The starting design was an 84-residue minibinder, modelled against a FAS1-like dehydratase domain-containing protein from Actinomycetes.

Target sequence: MLNRAYIGRTVTTTTPVTVTTEAVSAFAAALGDTVDGDIAPPTFLVSITMPAVETLKDDPDFGLDYTKVLHREQSFDFARPVRVGDTVVCEITIDDIKSVAGNDILSLRAEAVDPDGARVATVTTTLFVGGTA

Starting binder sequence: SEKEEKSLKAQAILTIAAFLRAFGLLDDDDDDDFIKPPVEVEVEYDEDGNPKSVLIRFIYSEGELSEEDEELYRRLRKNVKKLR

In silico complex, binder last:
Amino acid sequence: MLNRAYIGRTVTTTTPVTVTTEAVSAFAAALGDTVDGDIAPPTFLVSITMPAVETLKDDPDFGLDYTKVLHREQSFDFARPVRVGDTVVCEITIDDIKSVAGNDILSLRAEAVDPDGARVATVTTTLFVGGTA
Amino acid sequence: SEKEEKSLKAQAILTIAAFLRAFGLLDDDDDDDFIKPPVEVEVEYDEDGNPKSVLIRFIYSEGELSEEDEELYRRLRKNVKKLR
Repeated sequence: MLNRAYIGRTVTTTTPVTVTTEAVSAFAAALGDTVDGDIAPPTFLVSITMPAVETLKDDPDFGLDYTKVLHREQSFDFARPVRVGDTVVCEITIDDIKSVAGNDILSLRAEAVDPDGARVATVTTTLFVGGTA
Repeated sequence: SEKEEKSLKAQAILTIAAFLRAFGLLDDDDDDDFIKPPVEVEVEYDEDGNPKSVLIRFIYSEGELSEEDEELYRRLRKNVKKLR
């Protein structure tokens, strides 16, 4: 069972990340696609936010058994498109933990902001987490 | 469009892979050893035709997964079944 005291806690805040043509092209190539123009695919921010939460695997007090995880939902809400040349900082927070039938539903929320502090996007990941009995 | 929907579904599967790699559950050499569920995608677009809101739901209903994915899901369910 996940530690519910972690609700509201910031997992990490990334250093500033500049969106490069190279990174966007590599992401699109993994989809078998090419980038036309300078707008990143809508899911591109996952390439920044998902690795940033890796630290949770090494926190014994949180209680995440990362071998018992299924993705439940993934969402993106944009204030504006992400473009090559943008710099963003992402703050990832544990938004909620709900217990359902002896398992947990973990919600992680990433807020991406530009260097001026203006919101760029909100990326929410919801995971079904199996218990550890 | 149909092409955009297929791309978003492929992107959804890659988000699962990214998580598994970040947590050491997927080898760099093995891109396919994980559950690839059916997905439902809902998109709202801005005035310029860019996605403004994207919601991806992963579906783990019996009979909606490949045989390989059902076996992996069954193993995961077996590990947590005593908690239900």

The binder's first helix lay along the target, with Q11 hydrogen-bonded to target T43 and with F19 and F23 against a largely hydrophobic patch that included target M50, V53, Y66 and V69. Its second strand paired with a target strand, binder K52, V54, I56 and F58 forming backbone hydrogen bonds to target F78, F76, Q74 and R72, respectively. Just beyond, binder Y60 rested on target L70 and H71. All structures and binding effects described here, however plausible, were computed and not measured.

Round 1 introduced Q11F/I16H/F23E/V80R, which underperformed the starting design in silico. The binder adopted a different pose, in which F11 lacked the hydrogen bonds to target T43 and H16 bonded to target D33 and T43 instead. Neither E23 nor R80 kept a stable contact. Placing a charge at the formerly hydrophobic position 23 may have contributed, although the four mutations were not separated.

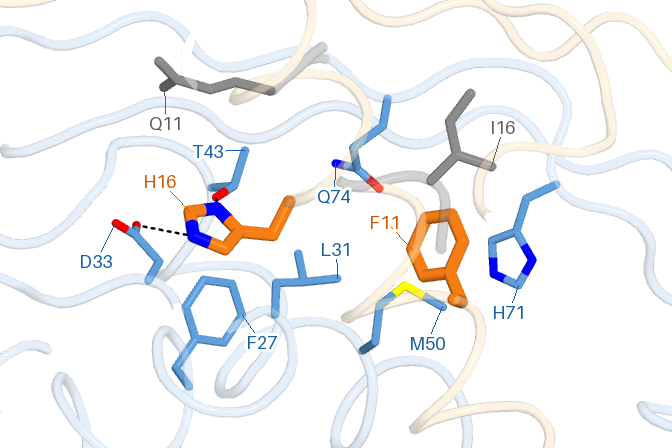
Q11F and I16H near target F27, D33, T43, M50 and H71, with the old binder overlaid on the new pose, old side chains in gray, new ones in orange and target residues in blue. The close-ups each come from a single predicted structure, whose polar contacts are dashed; the text counts only contacts that most of the models share.

In round 2, A10I/L83Y was predicted to impair binding. Binder I10 leaned on target L31, which alanine had only grazed, and Y83 reached target F27, whereas leucine had lacked a regular partner. These added contacts did not explain the loss.

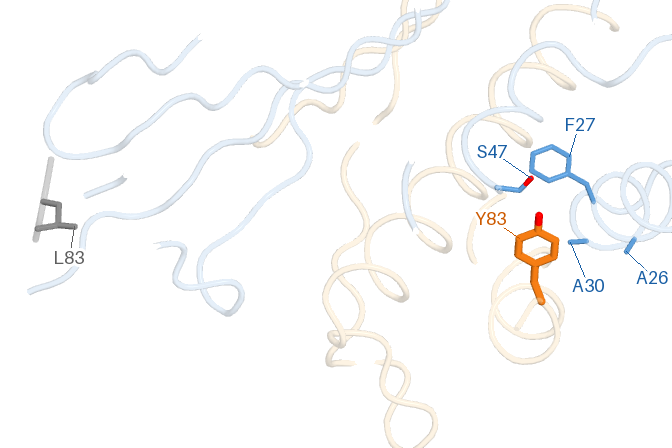
L83Y near target A26, F27, A30 and S47, with the old binder overlaid on the new pose.

Round 3 tested V54G alone and gave a predicted loss. Glycine kept the backbone hydrogen bond to target F76 but had no side chain to lay against it. The missing packing, perhaps together with glycine's low strand propensity, apparently outweighed new contacts elsewhere.

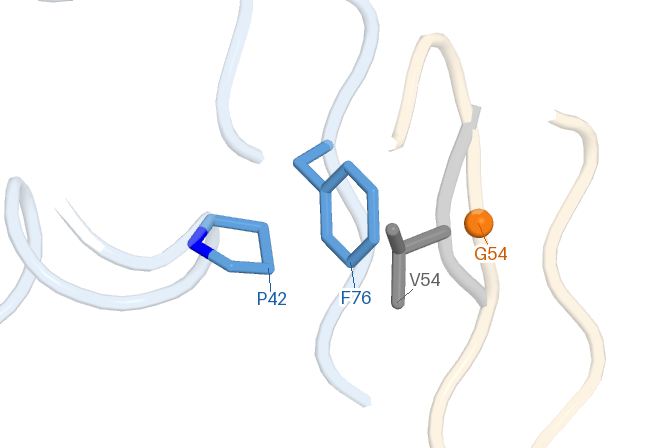
V54G beside target P42 and F76.

With I56Y/F58D, in round 4, the design was predicted to bind far worse. Both positions kept their backbone hydrogen bonds, and Y56 added contacts with target T43 and F76. D58, however, retained only target R72, where phenylalanine had also covered H71 and E73. Removing that ring and placing a carboxylate near the acidic E73 was a plausible cause, though the bulkier Y56 could have shared in it.

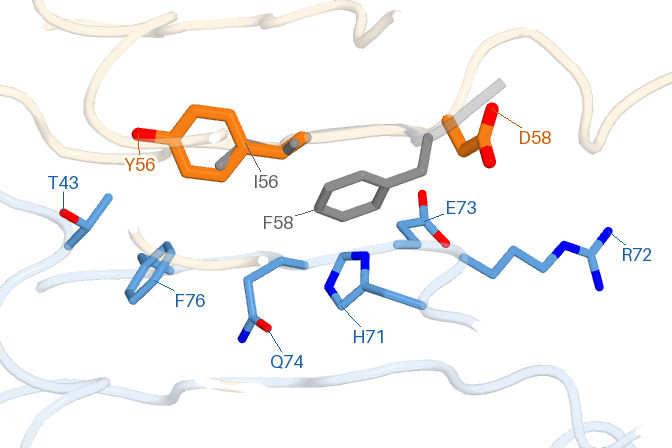
I56Y and F58D with target T43, H71, R72, E73, Q74 and F76.

The single mutation of round 5, T15S, was expected to hurt binding. Serine still touched target V46, while elsewhere binder F58 lost target E73 and other contacts formed. The contacts offered no clear explanation, but threonine's extra methyl group may have filled the space better.

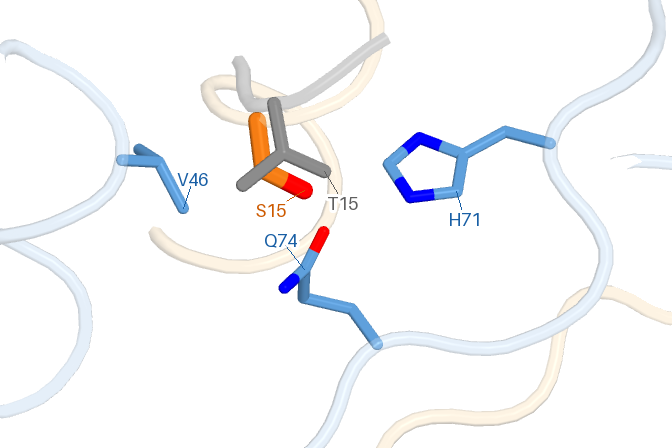
T15S near target V46, H71 and Q74.

Round 6 combined Q11V/F23Y/F58Y/L83T and produced a large predicted loss. The pose shifted, and V11 lacked glutamine's hydrogen bonds to target T43. Binder Y23 exchanged target V53 and L64 for E54 and V69, Y58 lost target E73, and position 83 stayed unengaged. Both the missing hydrogen bonds and the added ring hydroxyls may have disturbed the fit.

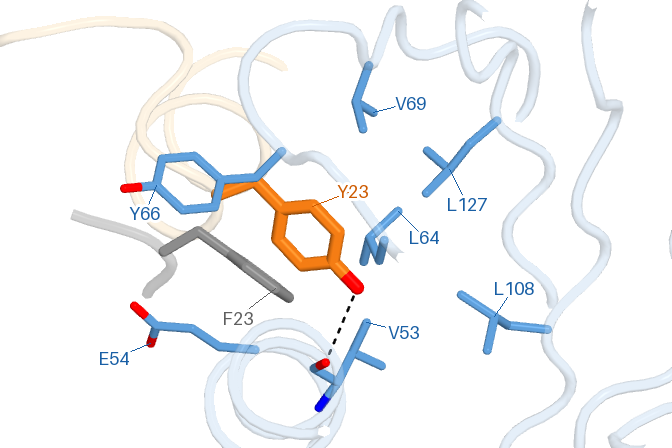
F23Y among target V53, E54, L64, Y66 and V69.

In round 7, K3R/V80Q left predicted binding essentially unchanged and was not kept. Binder position 3 gave up a marginal contact with target D33, and position 80 moved from target N103 to T67, suggesting that neither original contact mattered much.

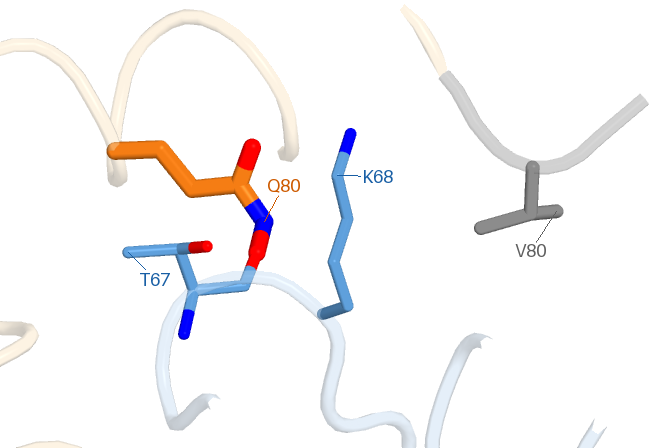
V80Q near target T67 and K68, with the old binder overlaid on the new pose.

Round 8 brought F23N/V54S, which underperformed by a wide margin in silico. In a shifted pose, N23 touched only target E54, whereas phenylalanine had lain against V53, L64 and Y66. Binder S54, like the earlier glycine, kept its backbone bond to target F76 but lost the packing. Small polar residues thus appeared to be poor substitutes for this hydrophobic pair.

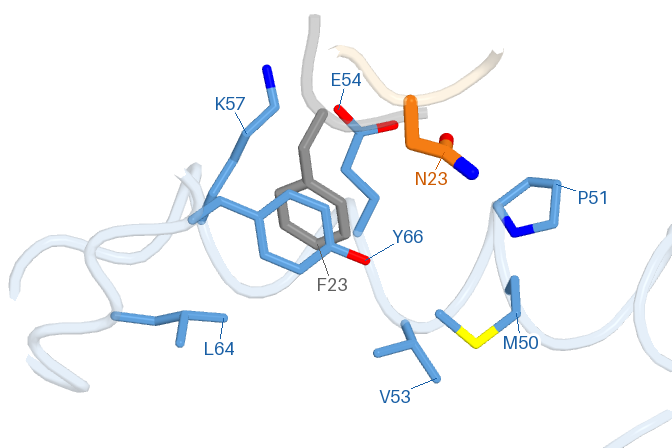
F23N with target V53, E54, L64 and Y66.

Round 9 applied L14F/A18M/A22H/P51A to the still unaltered starting design and was predicted to improve binding. Binder F14 added target F27 to its contacts with A30 and L31. Where the two alanines had only brushed the surface, M18 reached target S47 and H22 settled against target M50, P51 and E54. Binder A51 touched target P42, as proline had, and S7 gained a hydrogen bond to target D33. The larger helix side chains may have filled gaps at the interface, and this variant became the working design.

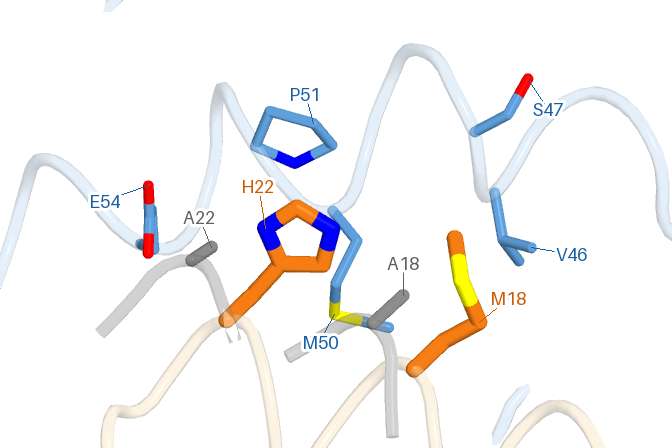
A22H and A18M against target V46, S47, M50, P51 and E54.

Round 10 reversed two of those mutations with F14L/H22A and made no appreciable difference in silico. Binder L14 now reached the same target residues as phenylalanine, and A22 lost histidine's packing but formed a backbone hydrogen bond to target K57. The preceding gain therefore probably owed more to A18M, P51A or both. The working design retained F14 and H22.

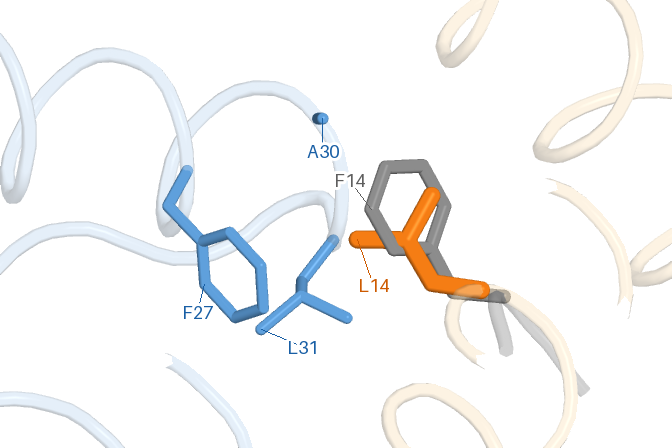
F14L beside target F27, A30 and L31.

In round 11, F19W/F23R/K52M/F58T was predicted to bind worse than the working design. Binder W19 gained a hydrogen bond to target Q74, M52 added packing against target F78 and A79, and T58 bonded to target H71 but lost E73. Binder R23 left target V53, E54 and L127 to bond with the backbone of T67 and K68. The new polar contacts seemingly did not compensate for replacing three phenylalanines.

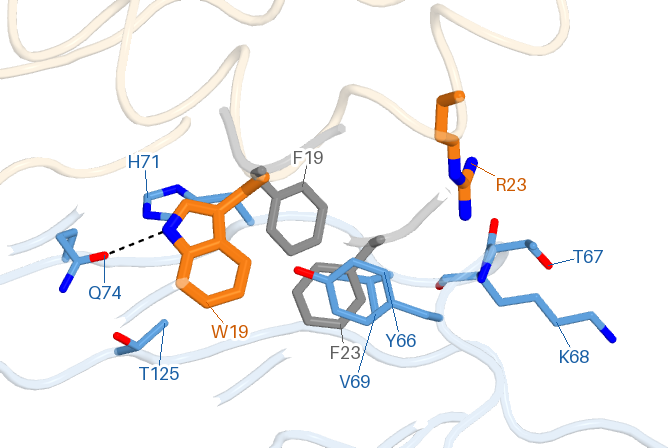
F19W and F23R with target Y66, T67, K68, H71, Q74 and T125.

S7T/F23Y/A51L/L76R, tested in round 12, was expected to hurt binding severely. The pose shifted, and the hydrogen bonds from binder position 7 to target D33 and from Q11 to target T43 disappeared. Binder Y23 kept only target E54, R76 lost target L31, and L51 stayed on target P42. Tyrosine at position 23 had again accompanied a displaced binder, though never as the sole mutation.

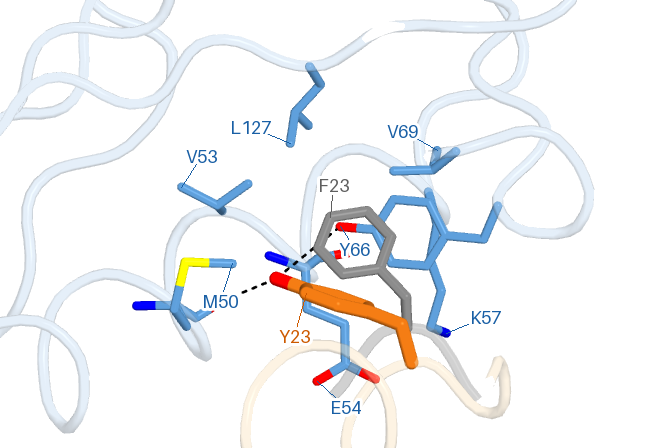
F23Y near target M50, V53, E54, Y66 and L127.

Round 13 introduced K52L/L83Y and yielded a predicted gain. Binder L52 preserved the backbone bond to target F78, while Y83 spread across target A26, F27 and S47, where leucine had met only A26. The ring's broader coverage was a possible explanation. However, L83Y had also been part of the loss in round 2, so the accompanying mutations or the altered background evidently mattered. Both mutations entered the working design.

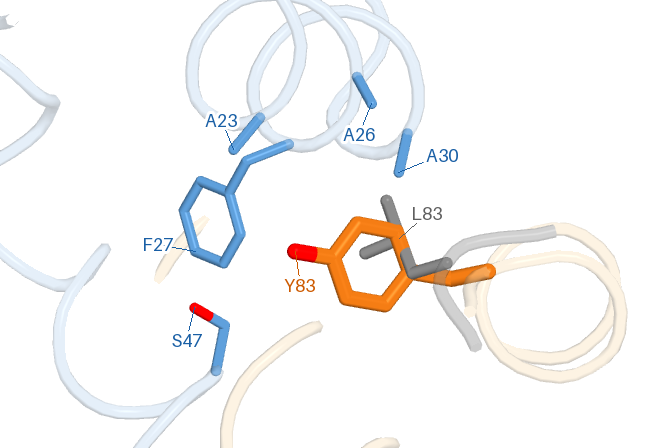
L83Y against target A23, A26, F27, A30 and S47.

In round 14, N50V outperformed the working design in silico and was carried forward. This loop position touched target P81 before and after, and the only other change was a lost contact between binder L55 and target E73. The contacts alone did not account for the gain, but nonpolar valine probably suited the proline ring better than an amide did.

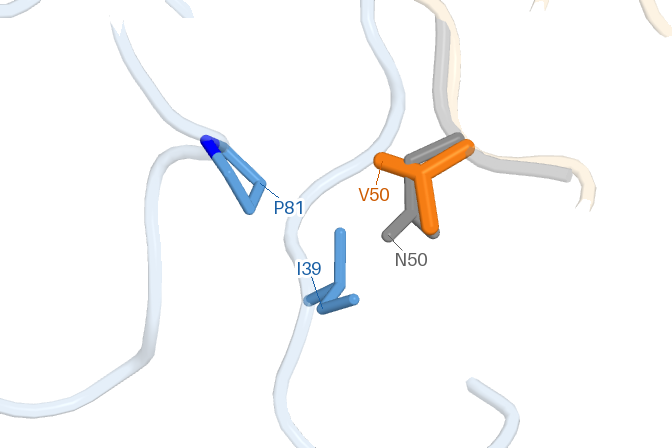
N50V beside target I39 and P81.

Round 15 tested K6R/V39L, which was predicted to impair binding. Neither position engaged the target consistently with either side chain, yet binder F58 lost its contact with target E73. Any effect was presumably indirect, perhaps through the binder's own packing.

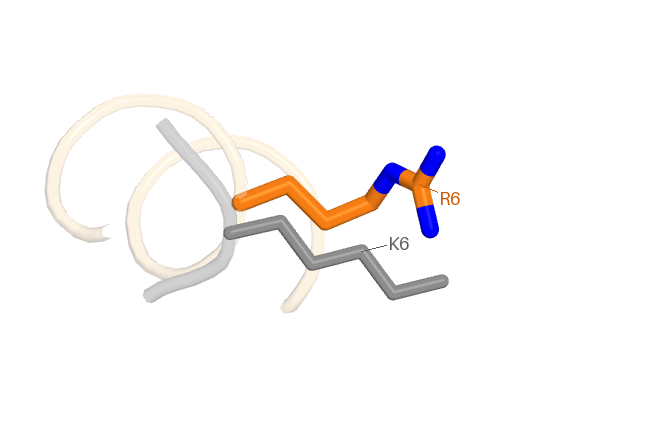
K6R, with no target residue close enough to be drawn.

In round 16, Q11T/H22R/Y60K/R75V led to a large predicted loss. Binder T11 kept a hydrogen bond to target T43 but lost the one to its backbone, R22 formed a salt bridge with target E54 while leaving M50, and position 75 remained off the interface. Binder K60 merely skimmed target F128, whereas tyrosine had covered L70 and H71 and bonded to the H71 backbone. Losing that anchor was a likely contributor, and the salt bridge did not rescue the variant.

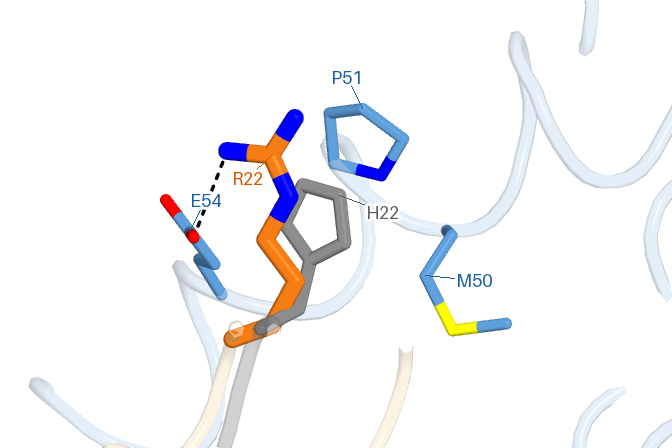
H22R with target M50, P51 and E54.

The best design was that of round 14, which carried L14F/A18M/A22H/N50V/P51A/K52L/L83Y. It was predicted to bind far better than the starting design, and its interface was modelled with confidence.

Final binder sequence: SEKEEKSLKAQAIFTIAMFLRHFGLLDDDDDDDFIKPPVEVEVEYDEDGVALSVLIRFIYSEGELSEEDEELYRRLRKNVKKYR

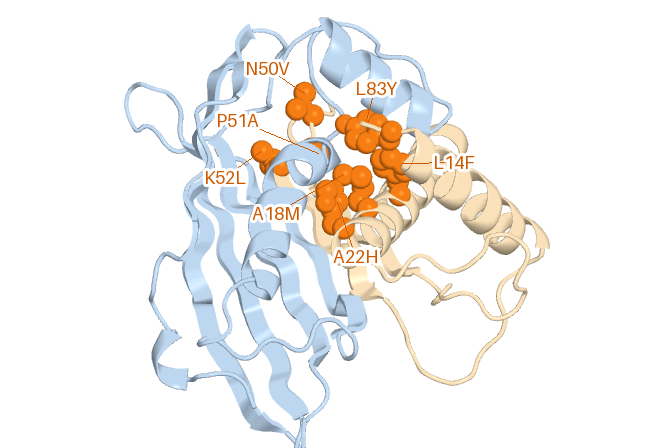
The whole final complex, with the target in pale blue, the binder in pale orange and the side chains that differ from the start as orange spheres.

Overall, the predictions favored a binder that paired its backbone with the target strand from R72 to F78 and covered it with hydrophobic side chains at V54, I56 and F58, followed by the aromatic Y60 on target L70 and H71. On the binder's first helix, they favored glutamine at 11 for hydrogen bonding to target T43, threonine over serine at 15, and phenylalanines at 19 and 23 on the patch around target M50, V53 and V69. Predicted gains came from around this core: a nonpolar valine at 50 against target P81 and, less certainly, methionine at 18 near target S47 and tyrosine at 83 over target A26 and F27. Binder positions 14 and 22 tolerated smaller residues. Only the preferences at 15, 50 and 54 rested on single mutations.

The predictions disfavored removing the side chain of binder V54, as well as every combination that replaced Q11 or Y60 or put a more polar residue at 23 or 58. Extra hydrogen bonds or a salt bridge were not enough to improve predicted binding when they came at the expense of these anchors.